User: The target is a bacterial polyketide cyclase.

Target sequence: MAAETPRIPIVRVFDAPRDLVFRTWTRPEEVGTWFAPPGFQVTRCELDARPGGRWQVEFRSPEGATHREYGEFREVVPPERLVFTLIQSDDAGNTGAETVVTVLLADHDGKTEMTFEQTGFESVAVRDGNAEGWRGCFDKLDAHLVDVSTGRTS

Starting minibinder sequence: SELSAEEAVARILKYAEDIGSEKIKEEIKKVARENLGFSEEEVERAEEIKDNEEIADKEFRKAIRELLKNIPLPEYIKFFLELILAKLQ

Modelled complex:
Amino acid sequence: MAAETPRIPIVRVFDAPRDLVFRTWTRPEEVGTWFAPPGFQVTRCELDARPGGRWQVEFRSPEGATHREYGEFREVVPPERLVFTLIQSDDAGNTGAETVVTVLLADHDGKTEMTFEQTGFESVAVRDGNAEGWRGCFDKLDAHLVDVSTGRTS
Amino acid sequence: SELSAEEAVARILKYAEDIGSEKIKEEIKKVARENLGFSEEEVERAEEIKDNEEIADKEFRKAIRELLKNIPLPEYIKFFLELILAKLQ
Repeated sequence: MAAETPRIPIVRVFDAPRDLVFRTWTRPEEVGTWFAPPGFQVTRCELDARPGGRWQVEFRSPEGATHREYGEFREVVPPERLVFTLIQSDDAGNTGAETVVTVLLADHDGKTEMTFEQTGFESVAVRDGNAEGWRGCFDKLDAHLVDVSTGRTS
Repeated sequence: SELSAEEAVARILKYAEDIGSEKIKEEIKKVARENLGFSEEEVERAEEIKDNEEIADKEFRKAIRELLKNIPLPEYIKFFLELILAKLQ
């Protein structure tokens, strides 16, 4: 069996309907609240959520290092499916491999089951670090969805 | 008191183990040998003691910051160390 490039699979249930979860992935002001691991600060968030639209997010580590992620949307199918490319770069202009993210949102008794996949990592070590980062981001997304659902902030 | 390089590496290995990444563990061991000058015996001892200890978060944060500042690290290792720093906040 031929080995595939490393990939991330994450399945997560959010206590919110699909339309709301989809919004948190496709509006810059929403994405900017959760699209960096806990303790990192989003410093730039621009996205045009349509096929062929570009996006970028910059975020700063606790130590002040800048991380940039950017790419292009390939599919945007409200409220259930996003596919976009993701490239990471650092302060020195070094770039990682182009990866592809697929986000599928299914209704789950009034909640949303998200199936997240990212493919194309250059190594297992890079995949593993990114998976840990995403888990932290999704914890923030969960908290954001609670706040939005209760009308508190956002 | 001051945290030894071996103790810092051990605790970083524990974080890699906790996320289930044998590959990040292997890359950390490689950094220890190649960039920190660890012998094979020092790497083995770090692995042995990684589950062992009560290291103050303050000293561990300091050790990670020194690694990030002073050691040429692969980008994905820098990111991993920054994730650890964020968890210690």

Reply: All structures and effects described here come from computation, and none is measured by experiment.

User: What happens with Leu83 to Lys, in helix 5 of the binder?

Reply: Predicted affinity decreases. Leu83 rests against the target's Pro37, Phe40, Glu132 and Gly133, and with lysine the calculation finds no reliable binding arrangement. A charged side chain probably suits this largely nonpolar patch poorly, even with a glutamate nearby. The starting design remains the running best.

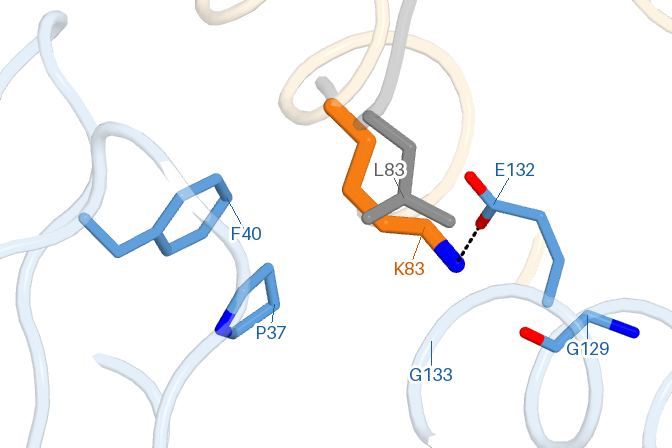
Binder Leu83 to Lys, with the old side chain in gray, the new one in orange, and target Pro37, Phe40, Gly129, Glu132 and Gly133 in blue. Only one of the repeated predictions is pictured each time, with dashes for its possible hydrogen bonds; some don't hold up in repeat predictions, and the text doesn't count them.

User: How does Lys23 to Glu, in the binder's helix 2, fare?

Reply: It is favored by the calculation. Both side chains lie against the target's Val124 and Ala125, and binder Phe79 picks up a contact with target Gly133. The glutamate also brings its negative charge near target Asp128, which would normally be a cost, so the contacts do not readily explain the gain. Glu23 is carried forward in the running best.

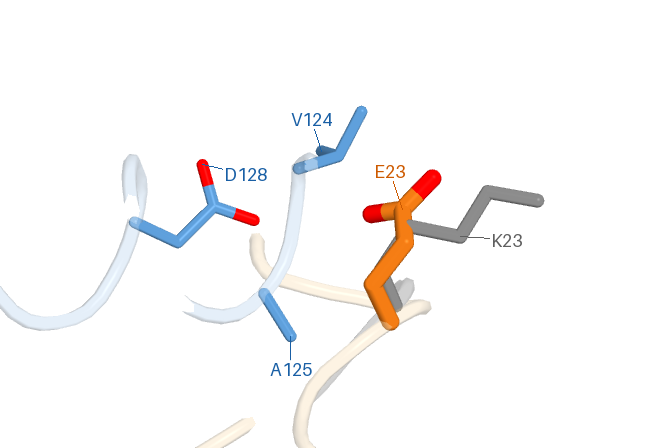
Binder Lys23 to Glu, beside target Val124, Ala125 and Asp128.

User: What about Leu85 to Phe, in helix 5?

Reply: This design outperforms the running best in silico and takes its place. Leucine touches only Glu63 of the target, whereas phenylalanine also reaches Pro62, as does the neighboring binder residue Ala86. Aromatic rings often stack well on proline, so fuller coverage of this target loop is a plausible reason.

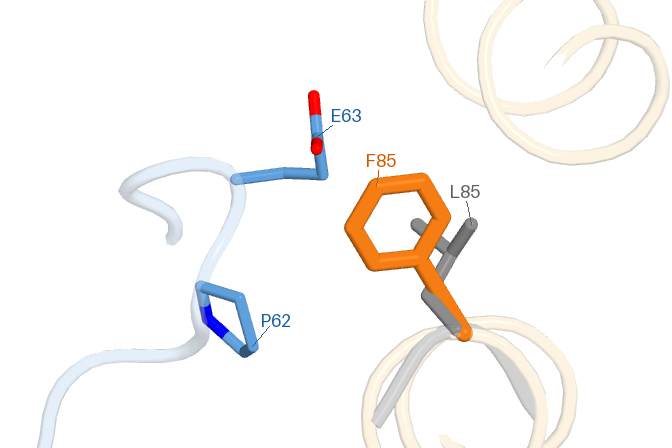
Binder Leu85 to Phe, with target Pro62 and Glu63.

User: And Phe79 to Asn, in the same helix?

Reply: Predicted affinity decreases sharply, so Phe79 stays. Its ring sits among the target's Pro37, Phe40 and His67, and the asparagine design cannot be placed on the target with any certainty. A small polar amide probably cannot replace the broad surface that phenylalanine offers these ring-shaped side chains.

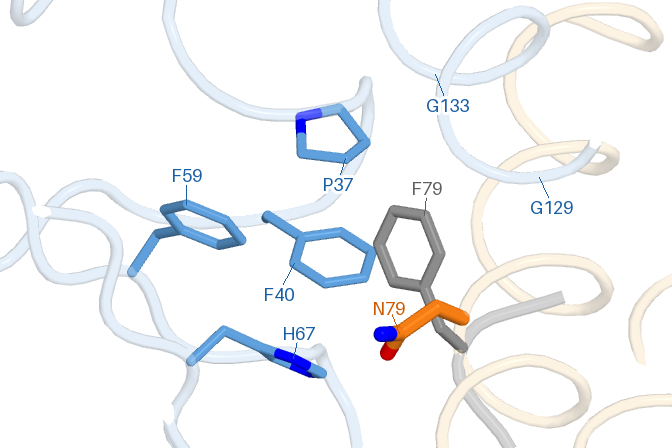
Binder Phe79 to Asn, among target Pro37, Phe40, Phe59, His67, Gly129 and Gly133.

User: What does Glu82 to His, one turn along, do?

Reply: The calculation strongly disfavors it. Glu82 lies against target Phe40 and Ser61 and forms hydrogen bonds with Ser61 and His67. With histidine, no convincing complex emerges. A carboxylate can accept hydrogen bonds through both oxygens, and the histidine ring likely cannot match that geometry. Glu82 is retained.

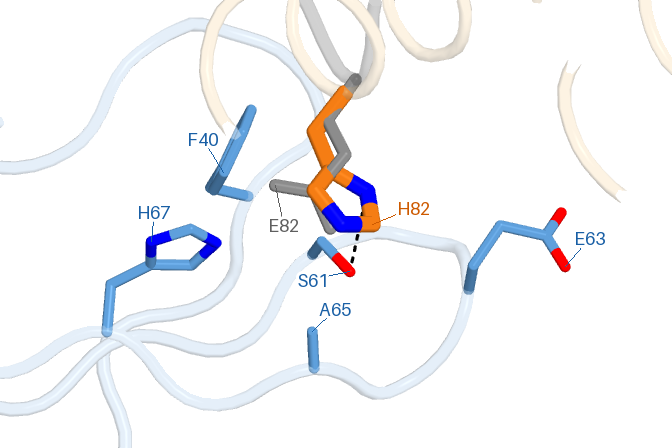
Binder Glu82 to His, near target Phe40, Ser61, Glu63, Ala65 and His67.

User: How does Ile19 to Leu, in the binder's helix 1, compare?

Reply: It underperforms the running best in silico by a wide margin and is dropped. Isoleucine and leucine both contact target Glu132, so the contacts leave the loss unexplained. The side chains differ only in where they branch, which suggests that shape matters here, either against the target or within the binder.

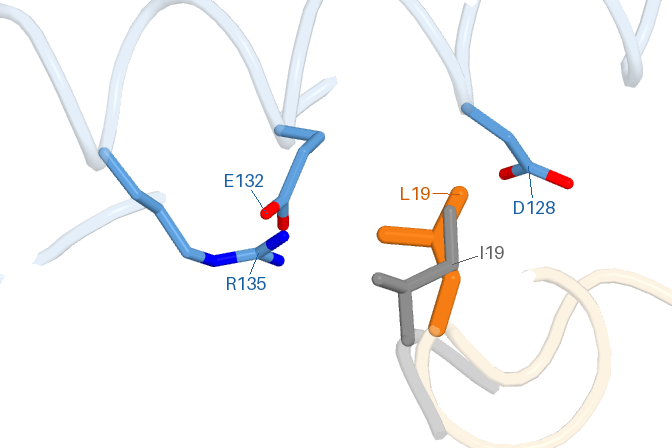
Binder Ile19 to Leu, alongside target Asp128, Glu132 and Arg135.

User: What is the effect of Ser21 to Asn, in the loop after helix 1?

Reply: There is a large decrease in predicted affinity. Ser21 sits against target Asp128 and hydrogen-bonds to it, while the asparagine design has no dependable modelled position on the target. Asparagine can also donate a hydrogen bond, but its longer side chain may not fit this close approach. Serine stays.

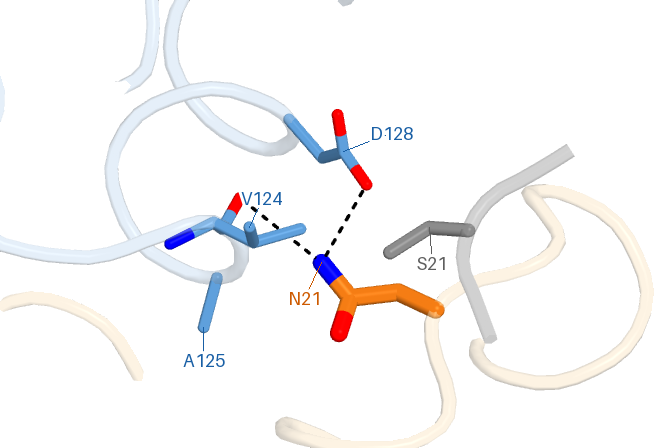
Binder Ser21 to Asn, with target Val124, Ala125 and Asp128.

User: And Ser21 to Thr?

Reply: This substitution is also heavily disfavored by the calculation. Threonine keeps a hydroxyl that could in principle bond to target Asp128, yet the binding mode becomes uncertain. Its extra methyl may crowd the site or alter the loop's conformation. Both replacements are larger than serine, which points to a size limit, and Ser21 is kept.

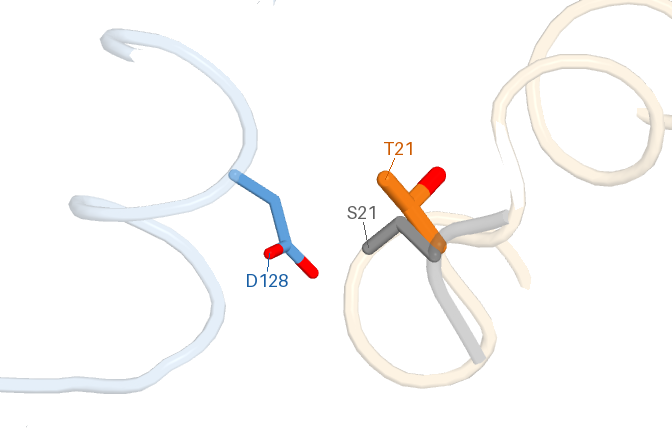
Binder Ser21 to Thr, next to target Asp128.

User: Back in helix 2, what comes of Glu23 to Met?

Reply: Predicted affinity decreases greatly. Glu23 contacts the target's Val124 and Ala125, and although methionine might seem a natural partner for them, its design yields no trustworthy complex. The contacts do not say why. Both lysine and glutamate support a modelled interface, so this position may need a water-friendly tip. Glu23 remains.

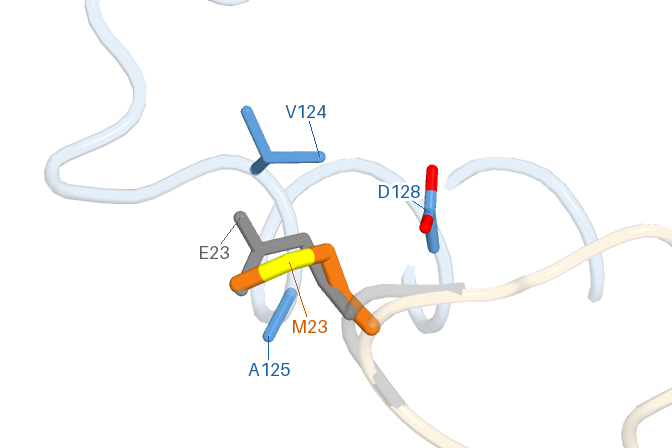
Binder Glu23 to Met, beside target Val124, Ala125 and Asp128.

User: How about Ile19 to Lys, in helix 1?

Reply: The design badly underperforms in silico and is set aside. Lysine could in principle pair with target Glu132, which isoleucine touches, but no well-defined complex is predicted. Together with the leucine result, this suggests that the position depends on isoleucine's particular nonpolar shape.

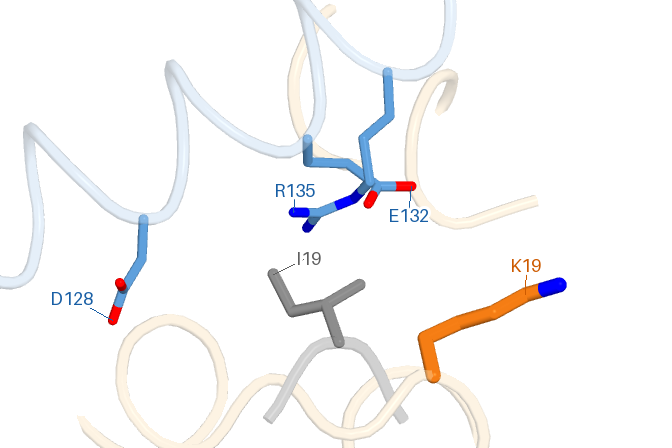
Binder Ile19 to Lys, overlaid on the earlier design's pose, with target Asp128, Glu132 and Arg135.

User: What happens with Ile24 to Ala, in helix 2?

Reply: It is strongly disfavored by the calculation. Ile24 leans on Ala125 and Asp128 in the target's helix, and with alanine the binder's placement is no longer reliable. Trimming the side chain to a methyl probably leaves a gap between the helices. The running best keeps Ile24.

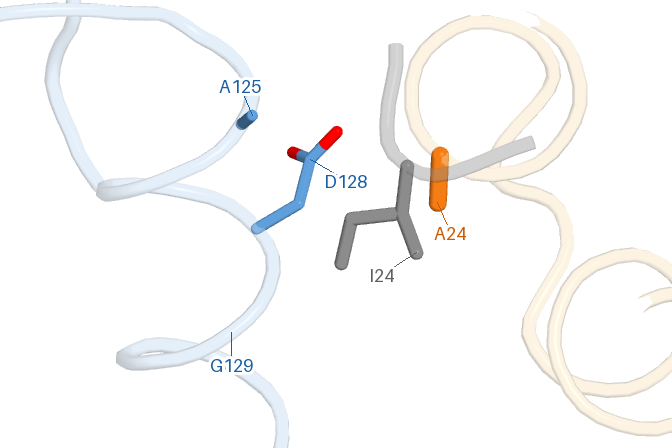
Binder Ile24 to Ala, overlaid on the earlier design's pose, with target Ala125, Asp128 and Gly129.

User: And Ala86 to Tyr, in helix 5?

Reply: Predicted affinity decreases steeply, so alanine stays. Ala86 tucks against the target's Phe40 and Pro62, whereas the tyrosine design settles into no clear binding mode. The binder's helix likely passes too close to the target here to leave room for a large ring.

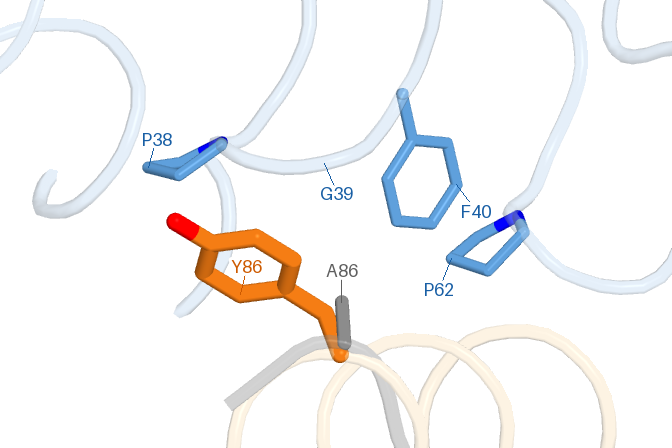
Binder Ala86 to Tyr, near target Pro38, Gly39, Phe40 and Pro62.

User: What does Arg65 to Glu, in the binder's helix 4, do?

Reply: It greatly underperforms the running best in silico. Arg65 forms a salt bridge with target Glu63, and the substitution leaves negative charges facing each other. Binder Glu82 also loses its hydrogen bond to target Ser61, and binder Phe85 its contact with target Pro62. Repulsion probably disturbs the fit along this whole stretch of the target. Arg65 is retained.

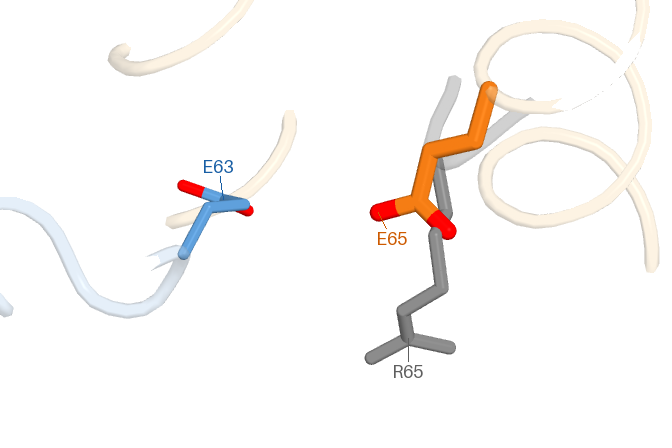
Binder Arg65 to Glu, with target Glu63.

User: How does Glu75 to Trp, in helix 5, fare?

Reply: Predicted affinity increases greatly. Glu75 sits near the similarly charged target Asp90, while tryptophan spreads across the target's Gln88, Asn94, Gly96 and Val126. The substitution plausibly both relieves repulsion and adds a broad contact surface. This design becomes the running best.

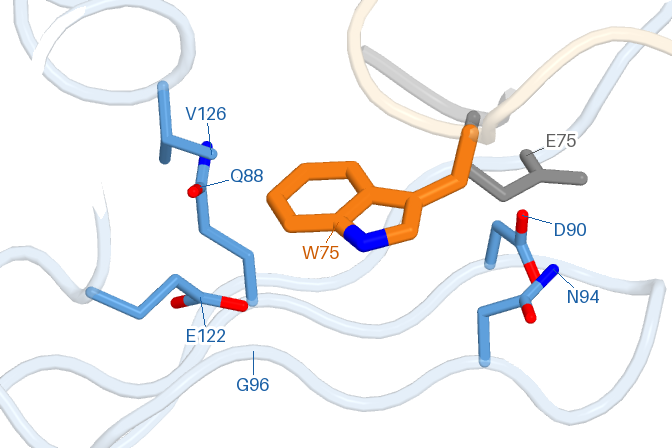
Binder Glu75 to Trp, among target Gln88, Asp90, Asn94, Gly96, Glu122 and Val126.

User: What about Gln89 to Val, at the binder's C-terminus?

Reply: Predicted affinity is essentially unchanged. Gln89 touches target Pro62 and valine makes no consistent contact, while a salt bridge appears between binder Lys78 and target Asp91. These changes may offset each other, or the terminal residue may simply matter little. The running best keeps Gln89.

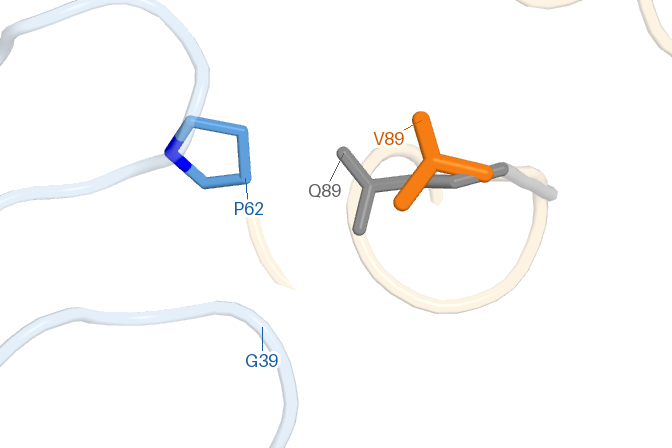
Binder Gln89 to Val, with target Gly39 and Pro62.

User: And Glu27 to Arg, in helix 2?

Reply: The calculation disfavors it, and Glu27 stays. Glutamate only grazes target Ala125, and arginine finds no lasting partner on the target, so direct contacts explain little. The charge reversal might instead upset interactions within the binder.

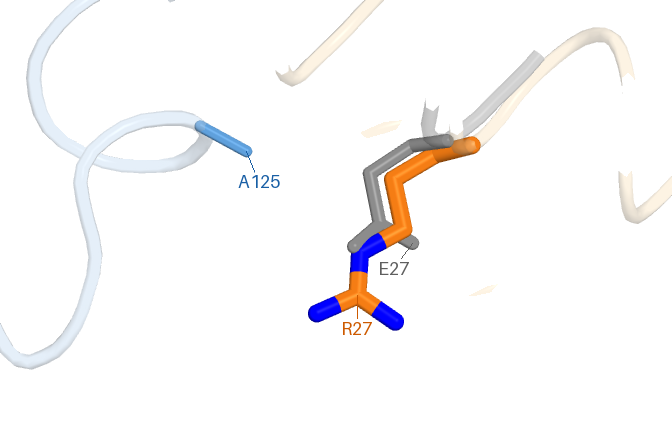
Binder Glu27 to Arg, near target Ala125.

User: What is the effect of Trp75 to Leu, in helix 5?

Reply: This design underperforms in silico by a large margin. Tryptophan's contacts with target Gln88, Asn94, Gly96 and Val126 give way to a glancing touch on Asp90, and binder Phe79 loses contact with target His67. Leucine is also uncharged, so tryptophan's advantage probably owes much to its large ring, beyond the removal of a negative charge. Trp75 is kept.

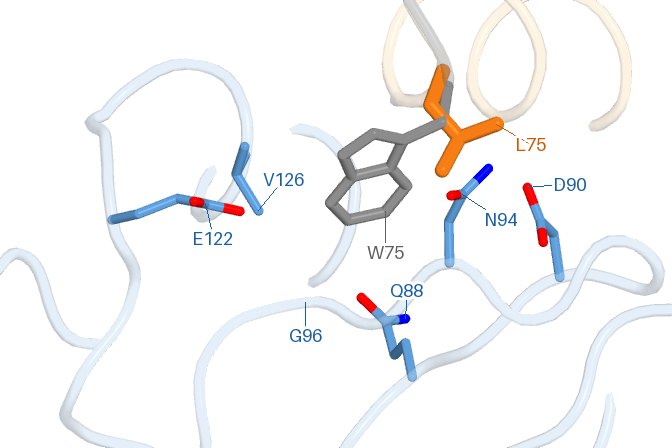
Binder Trp75 to Leu, among target Gln88, Asp90, Asn94, Gly96, Glu122 and Val126.

User: How does Leu83 to Phe, in the same helix, compare?

Reply: Predicted affinity decreases, so Leu83 remains. Phenylalanine keeps leucine's contacts with target Pro37, Phe40 and Gly133 but loses Glu132, and binder Phe79 trades target Pro37 for Phe59. The patch seems to accommodate a nonpolar ring more readily than lysine, although the added bulk may push Phe79 out of its preferred position.

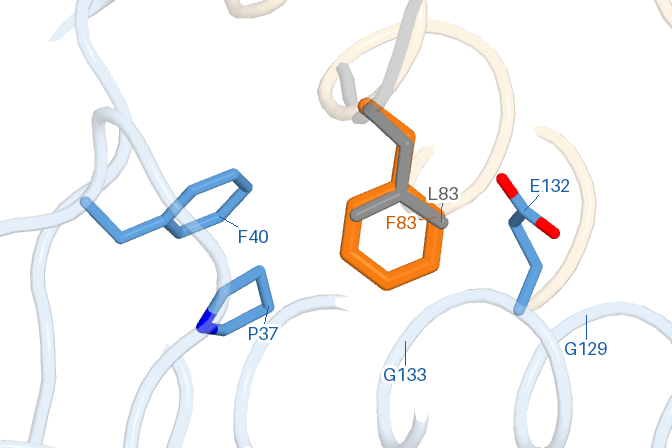
Binder Leu83 to Phe, with target Pro37, Phe40, Gly129, Glu132 and Gly133.

User: Which design ranks highest overall?

Reply: It is the one combining Lys23 to Glu, Leu85 to Phe and Glu75 to Trp. It far outperforms the starting design in silico, and its interface is predicted with confidence.

Final sequence: SELSAEEAVARILKYAEDIGSEEIKEEIKKVARENLGFSEEEVERAEEIKDNEEIADKEFRKAIRELLKNIPLPWYIKFFLELIFAKLQ

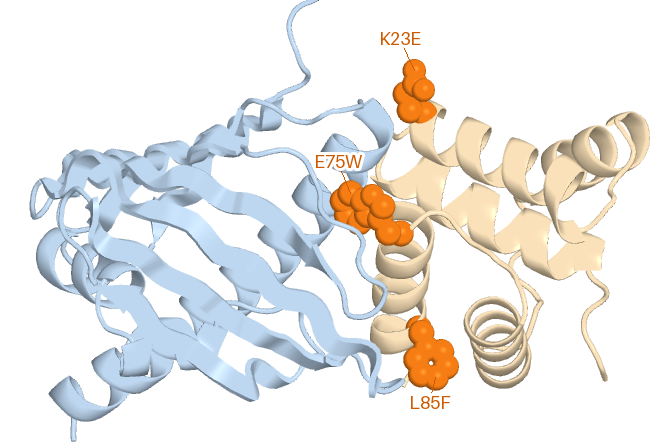
The whole final complex, with the target in pale blue, the binder in pale orange, and the substituted side chains Glu23, Trp75 and Phe85 as orange spheres.

User: What does this target want from a binder?

Reply: The predictions favor an interface carried mainly by the binder's helix 5, with side chains sized to each site. Phe79, Leu83 and a small Ala86 gather around target Phe40. A broad Trp75 covers target Gln88, Asn94, Gly96 and Val126, and an aromatic Phe85 lies on target Pro62 and Glu63.

Around this core, they favor matched polar partners: binder Glu82 for target Ser61 and His67, a positive binder Arg65 for target Glu63, and a small binder Ser21 for target Asp128. Along the target's helix, they prefer isoleucine at binder positions 19 and 24 and, for less clear reasons, glutamate at 23 and 27.

The substitutions they disfavor put polar or charged groups at binder positions 79 or 83, add bulk at 21, 83 or 86, shrink 24 or 75, or set a negative charge opposite target Glu63. Even conservative exchanges, such as leucine at 19 or threonine at 21, can carry a large predicted cost.